# Reading a minibinder's interface with an SCP2 domain

The surface this binder covers is a mostly helical, largely hydrophobic patch with lysines along one side. It belongs to an SCP2 sterol-binding domain-containing protein from Actinomycetes, and the binder is a helical miniprotein of 88 residues. All structures and outcomes here come from computation, and none from experiment.

Target sequence: MIDEVRDQEEASVATTDTAGFATAEEVRRYIGGIFEAAFADPELGPRLAAVGIVLAVECTEPDARLVIDTGSGTVHDDGPDAPVATATMAMSSAVSNAYWQGKVNLPMAMARKRITVSGEIGALLKLAPLSKKLFPVYVERLRADGRDDLVVA

Starting binder: SNSEEAEEIAKRYKNEILLRLFMLVMTDDEEGKKEILAEIKAKLKELANQPGSREVLEEILEEAKEMKDELPEELEELIKEIEKYLSQ

Modelled complex:
Amino acid sequence: MIDEVRDQEEASVATTDTAGFATAEEVRRYIGGIFEAAFADPELGPRLAAVGIVLAVECTEPDARLVIDTGSGTVHDDGPDAPVATATMAMSSAVSNAYWQGKVNLPMAMARKRITVSGEIGALLKLAPLSKKLFPVYVERLRADGRDDLVVA
Amino acid sequence: SNSEEAEEIAKRYKNEILLRLFMLVMTDDEEGKKEILAEIKAKLKELANQPGSREVLEEILEEAKEMKDELPEELEELIKEIEKYLSQ
């Protein structure tokens, strides 16, 4: 069924009720940016460094790939100079936006392959509790940018 | 070879269990936690019956112990189950 609420309906189907990012630059700004904020945090930064994972974050709609090196506290765009990832999480930008707000049902999303994970899953597991601490920070950054349109109710 | 097949099967169980531990940490809903925990226990039982599963069970045990402070009750339960299988 297609109707006049197509934009909101697709966001709702993908991530519960949110739109995704319009450009790869927005993916870098918000998804890359939350990792940069975490690295700058005096409590979280050292804990992320101790995990020492190189995580690829792959987005669709739009296509974008970031490489997050928690050991060095750096975010890289895709390219030949990026470190080699040891784990990968892949999802649409709408799902990624909802994930960082704590609004994704992970068992359902993974069963439907809306989120896929590969590589060193044990190291990724250690990031999970740290990422939960960032959910309110992520929402604050969206609001500070005037992007209430991306905030999941 | 049969040895290579058994190692591949055990590694798949490890990955599936660790992924469900990730889901368990990220899930706040108590009913959802119970469902995920039951799935992990079922997969641990299946893994324990696989040839050569001891090393993989020890690896999962190490991961569970490292995460215990995040989910003390759930992970204490899983640790006891894994230790039971390793004592057999």

Binder helix 1 lays Leu18, Leu19, Leu21, Phe22, Met23, Val25 and Met26 across a target surface that includes Leu106, Met110, Ile121, Leu124, Leu125 and Ala128. In the following loop, Asp28 forms a salt bridge with target Lys132, while helix 3 covers the region around target Lys126. Throughout, residues numbered 99 or higher are the target's, and the rest are the binder's.

Each step alters the current lead, the best design so far, and is compared with it. Substitutions are carried forward only when the design ranks better.

## Helix 1 and its surroundings

Step 1 makes p.Phe22Ile, and the design ranks better. Phe22 reaches target Leu106, Met110, Leu124, Leu125 and Ala128, whereas isoleucine keeps only Leu124 and Leu125. Binder Val25 also loses Ala128 and its backbone hydrogen bond to Lys132, and Met26 loses Phe135. These losses do not explain the gain, though the smaller side chain may fit the patch more comfortably. This design becomes the current lead.

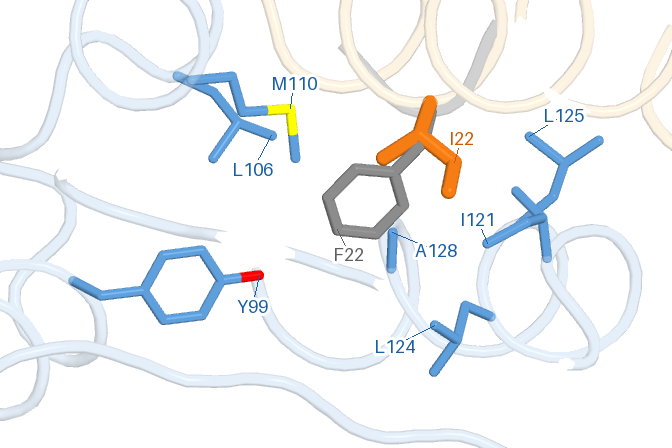
The p.Phe22Ile site, with the old side chain gray, the new one orange, and target residues including Leu106, Met110, Leu124 and Leu125 blue. Throughout, dashed lines are the polar contacts of just the one model drawn; some don't hold up in repeat predictions, and the text doesn't count them.

In step 2, p.Glu5Ala leaves the ranking about the same. This position lies early in helix 1, where neither side chain makes lasting contact with the target. Glu5 stays.

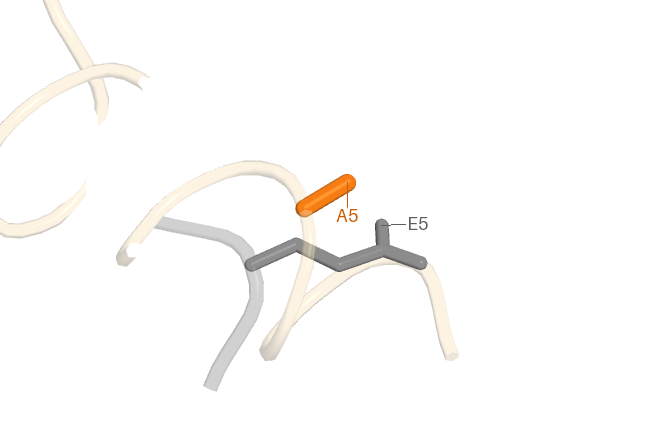
The p.Glu5Ala site, with no target residue near enough to draw.

Step 3 combines p.Leu18Ile, p.Met26Glu and p.Glu70Phe, giving a poorer predicted binder. Ile18 keeps target Ile121 and adds Leu125, while position 70 in helix 3 stays against Pro129. Glu26 hydrogen-bonds to Tyr99 and Ser131 but loses methionine's contact with Lys132. Burying a carboxylate beside Leu106 and Ala128 may cost more than those bonds repay, although the substitutions cannot be judged separately. None is kept.

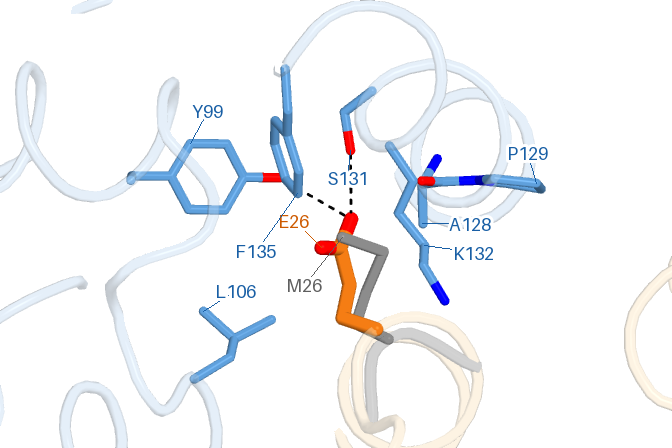
Binder p.Met26Glu among target Tyr99, Leu106, Ala128, Ser131 and Lys132.

With p.Thr27Ser, step 4 makes no appreciable difference. Both threonine and serine only graze target Pro107 from the loop after helix 1, so the missing methyl group seems to matter little.

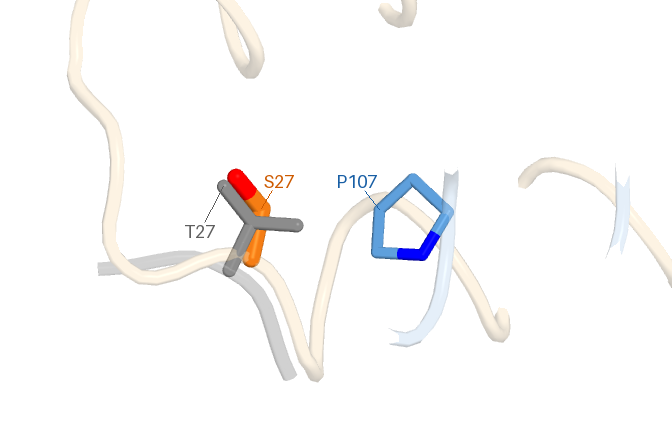
Binder p.Thr27Ser beside target Pro107.

Step 5 brings p.Met26Asn, p.Glu63Asn and p.Glu70Gln, and the modelled interface deteriorates sharply. The short, polar Asn26 touches target Leu106 and Pro107 but no longer reaches Tyr99, Ala128 or Lys132. In helix 3, Asn63 trades the Lys126 salt bridge for contact with Leu125, and Gln70 remains on Pro129. Binder Asp28 also loses its bridge to Lys132. Poorer hydrophobic filling and lost charge pairing may both contribute, and the set is discarded.

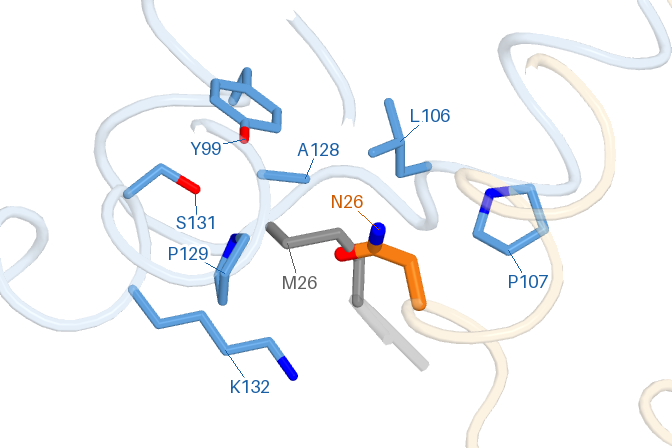
Binder p.Met26Asn with target Tyr99, Leu106, Pro107, Ala128 and Lys132.

At step 6, p.Asn15Leu ranks far worse. Asn15 in helix 1 rests against target Ile121, so leucine might look like a natural partner. Yet the altered binder cannot be placed reliably on the target, which leaves no trustworthy contacts to explain the result. The current lead keeps Asn15.

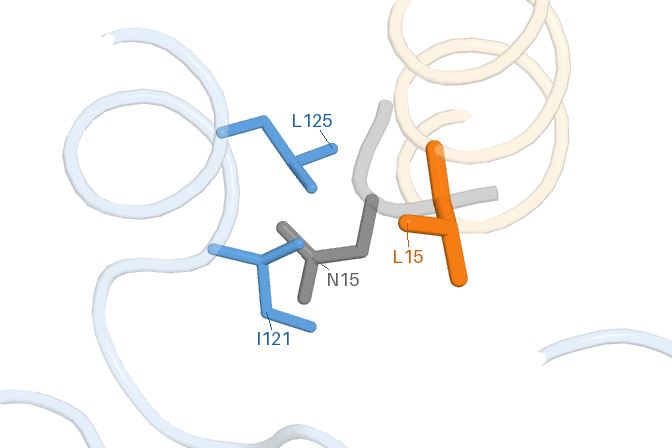
Binder p.Asn15Leu with target Ile121 and Leu125.

Step 7, p.Val25Ile, comes out roughly level with the current lead. Near the end of helix 1, valine only brushes target Leu125, Pro129 and Lys132, while isoleucine settles against Leu125 and Pro129. The closer contact brings no evident benefit, and Val25 remains.

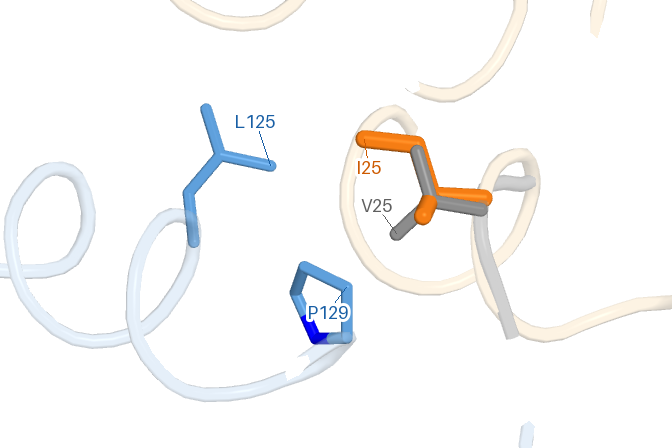
Binder p.Val25Ile next to target Leu125 and Pro129.

## Around target Leu125 and out to the periphery

Step 8 introduces p.Met67Val, and the modelled interface improves. From helix 3, methionine touches target Leu125, Lys126 and Pro129. Valine gives up Pro129, but binder Val25 now meets that proline, Glu63 reaches Gly122, and Glu66 lies against Lys126. A plausible reading is that the compact side chain lets its neighbors settle onto the target. Val67 joins Ile22 in the current lead.

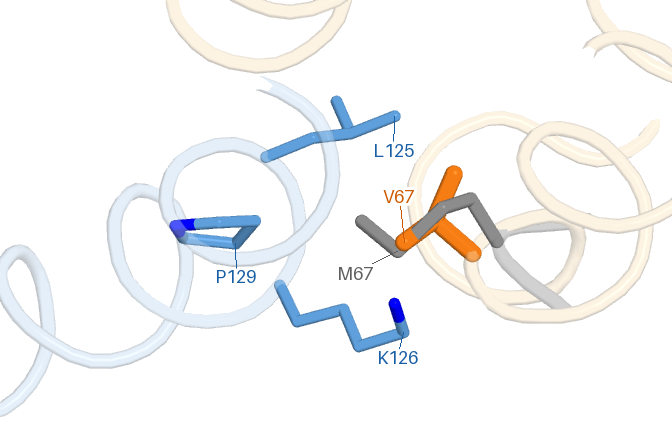
Binder p.Met67Val facing target Leu125, Lys126 and Pro129.

Together, p.Leu18Tyr, p.Leu21Tyr and p.Met26Leu make the step 9 design a far poorer predicted binder. Tyr18 keeps target Ile121 and adds Gly122, and Tyr21 stays on Leu125. Leu26 holds Leu106, Ala128 and Lys132 but misses Tyr99 and Pro129. The contacts that Glu63 and Glu66 have just gained also vanish. The rings may crowd helix 3, or branched leucine may lack methionine's reach, and this step cannot distinguish the two. All are dropped.

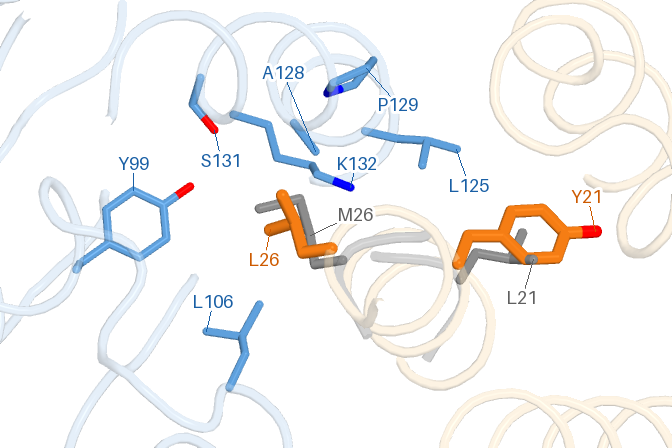
Binder p.Met26Leu and p.Leu21Tyr with target Tyr99, Leu106, Leu125, Ala128 and Lys132.

Step 10 tries p.Glu74Leu, with essentially no change in rank. Neither residue at this helix 4 position engages the target steadily, so there is little at the interface to gain or lose.

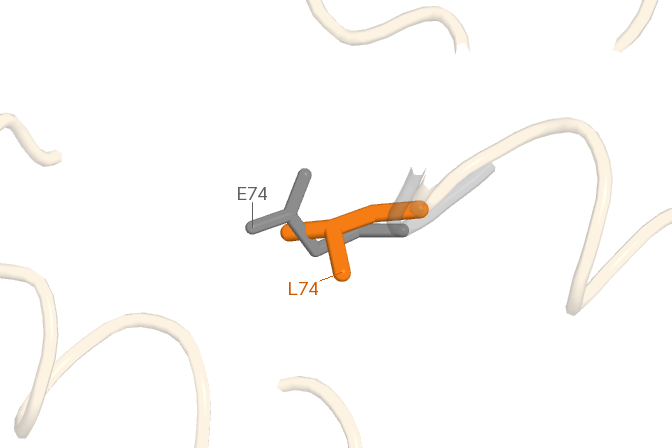
The p.Glu74Leu site, with no target residue within drawing range.

The ranking also holds steady for p.Gly32Gln in step 11. Glycine in helix 2 has no stable partner, whereas glutamine hydrogen-bonds to target Asn105 and leans on Pro107, as binder Thr27 now does too. Meanwhile Val25 loses Pro129 and Val67 loses Lys126. The gains and losses may cancel, and Gly32 stays.

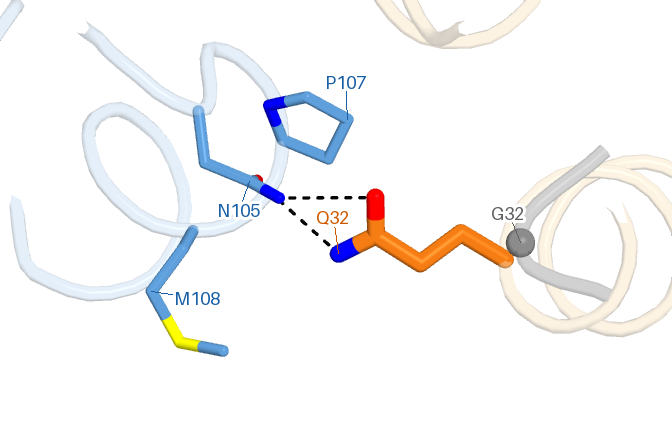
Binder p.Gly32Gln near target Asn105, Pro107 and Met108.

## The hydrophobic center and the lysine edge

Step 12 applies p.Ile22Phe, restoring the starting residue, and ranks worse. The ring regains target Leu106, Met110 and Ala128, and binder Val25 recovers its backbone hydrogen bond to Lys132, while Val67 loses Lys126. Isoleucine is thus preferred with either methionine or valine at position 67, even though it touches less of the target.

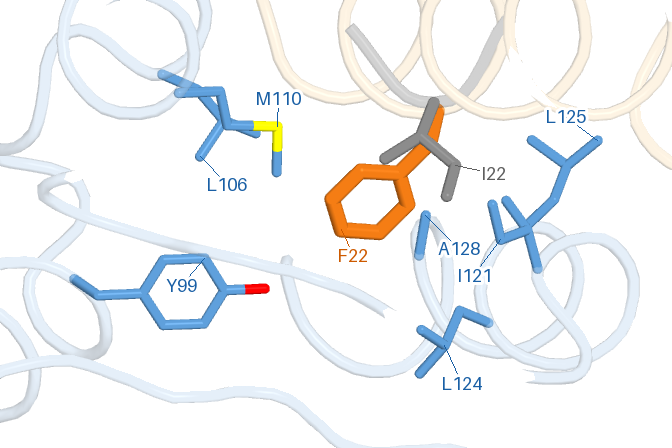
Binder p.Ile22Phe among target Leu106, Met110, Leu124, Leu125 and Ala128.

After p.Leu21Ile, p.Asp28Ser and p.Glu66Ile in step 13, the modelled interface deteriorates. Ile21 still meets target Leu125. Ser28, however, loses the salt bridge to Lys132, and Ile66 touches Lys126 without being able to pair with its charge. Removing acidic partners from both lysines is a likely cause, though a cost from Ile21 cannot be excluded. The current lead stands.

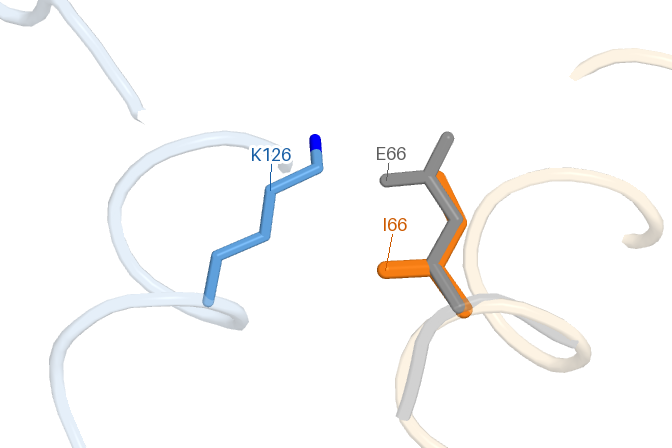
Binder p.Glu66Ile beside target Lys126.

In step 14, p.Lys84Ser yields a comparable predicted binder. This helix 4 position has no persistent target contact before or after, and Lys84 is retained.

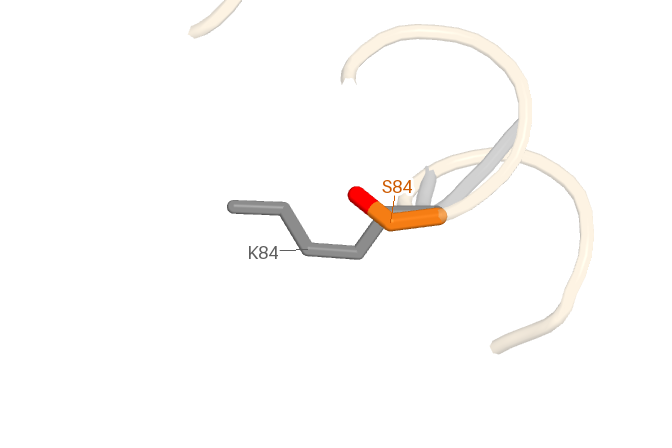
The p.Lys84Ser site, with no target residue close enough to show.

Step 15 makes p.Ala42Gln, p.Glu63Leu and p.Leu71Ala, and the result is a better predicted binder. Position 42 in helix 2 and position 71 in a loop have no steady target contact in either form. Leu63 keeps target Gly122 and replaces the Lys126 salt bridge with nonpolar contact, while binder Leu19 gains Met110. Lysine has a long hydrocarbon stem, so leucine may cover the stem while Glu66 still pairs with the charged tip. The other substitutions could act through the binder's own fold, so credit belongs to the set, all of which enters the current lead.

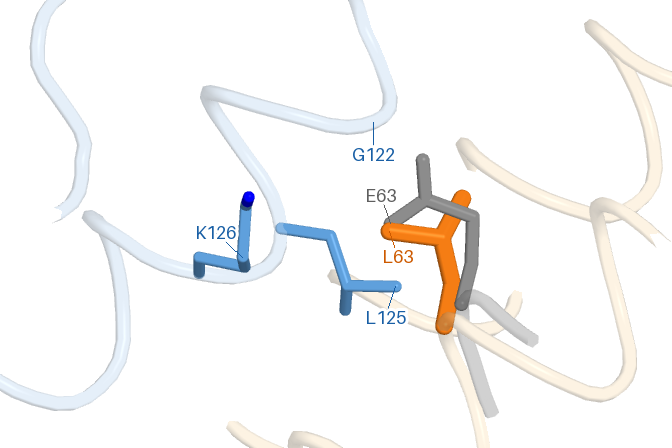
Binder p.Glu63Leu with target Gly122, Leu125 and Lys126.

Step 16, p.Glu66Asp, ranks about the same. The shorter acid preserves the salt bridge to target Lys126 and also rests against it, suggesting that charge matters more than length here. Glu66 remains.

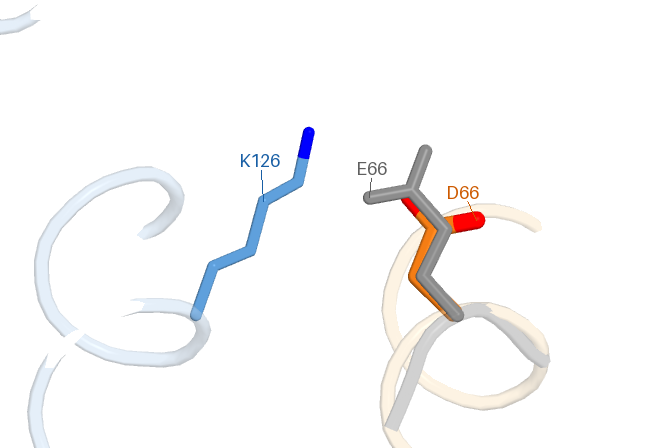
Binder p.Glu66Asp next to target Lys126.

With p.Ile22Phe, p.Asp28Asn and p.Val67Ile, step 17 ranks far worse. Phe22 gains target Leu106 and Ala128 but loses Leu124, and Ile67 keeps Leu125 but loses Lys126. Neutral Asn28 gives up the salt bridge to Lys132, which pairs with binder Glu70 instead. Phenylalanine probably contributes, given its effect alone in step 12, but the share of each substitution is unknown. None is carried forward.

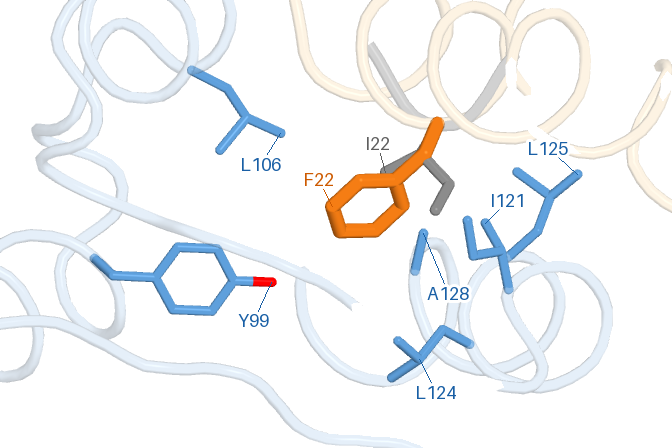
Binder p.Ile22Phe with target Leu106, Leu124, Leu125 and Ala128.

Step 18 puts p.Leu19Tyr into helix 1 and produces a poorer predicted binder. Tyrosine keeps leucine's contacts with target Met110, Val117 and Ile121, and adds hydrogen bonds to the backbone of Met110 and Ile115. Binder Ile22 and Met23 gain contacts too, but Asn15 loses Ile121 and Met26 loses Tyr99. The larger ring may shift the helix at the expense of these positions on either side. Leu19 stays.

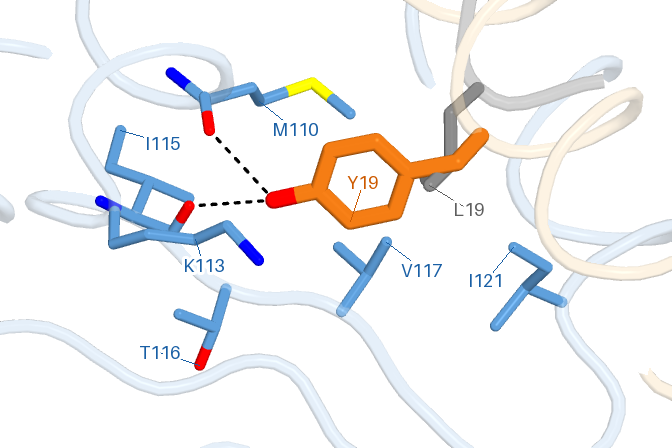
Binder p.Leu19Tyr among target Met110, Ile115, Val117 and Ile121.

## The interface as a whole

The best design overall is the one from step 15, carrying p.Phe22Ile, p.Ala42Gln, p.Glu63Leu, p.Met67Val and p.Leu71Ala. It ranks far better than the starting binder, and its interface is predicted with confidence.

Final binder: SNSEEAEEIAKRYKNEILLRLIMLVMTDDEEGKKEILAEIKQKLKELANQPGSREVLEEILELAKEVKDEAPEELEELIKEIEKYLSQ

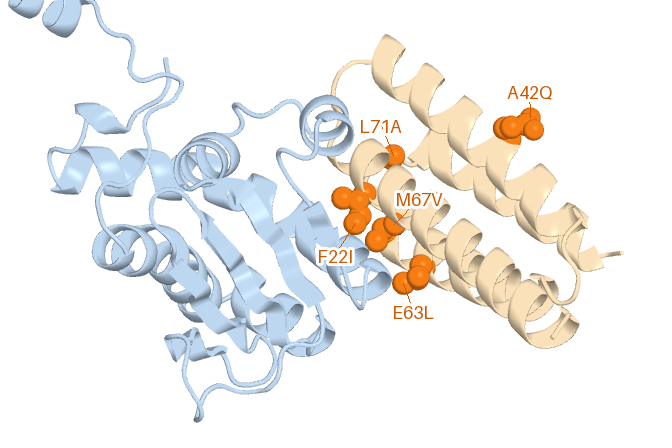
The final complex, with the target pale blue, the binder pale orange, and side chains that differ from the start as orange spheres.

The predictions favor a helix 1 face of medium-sized, nonaromatic hydrophobic side chains. Leu18, Leu19, Leu21 and Met23 cover the target's nonpolar patch, with Ile22 against Leu124 and Leu125 and Asn15 beside Ile121. Long, flexible Met26 reaches from Tyr99 and Leu106 to Lys132. Every design that replaces it ranks worse, though each carries other substitutions too.

Along the lysine edge, the predictions favor compact Val67 and acidic partners for the target's charges: Asp28 for Lys132, and glutamate or aspartate at position 66 for Lys126. Leu63 appears to suit the spot beside Gly122. The case for that leucine, and for needing the acids, rests on combined substitutions.

The changes to avoid, on this modelled evidence, are tyrosine at 19, phenylalanine at 22 and leucine at 15, and probably polar residues at 26 or loss of the acid at 28. The substitutions tried at the outlying positions 5, 74 and 84 make little difference. Extra contacts and hydrogen bonds do not reliably help, and both single substitutions that improve the modelled interface make a side chain smaller.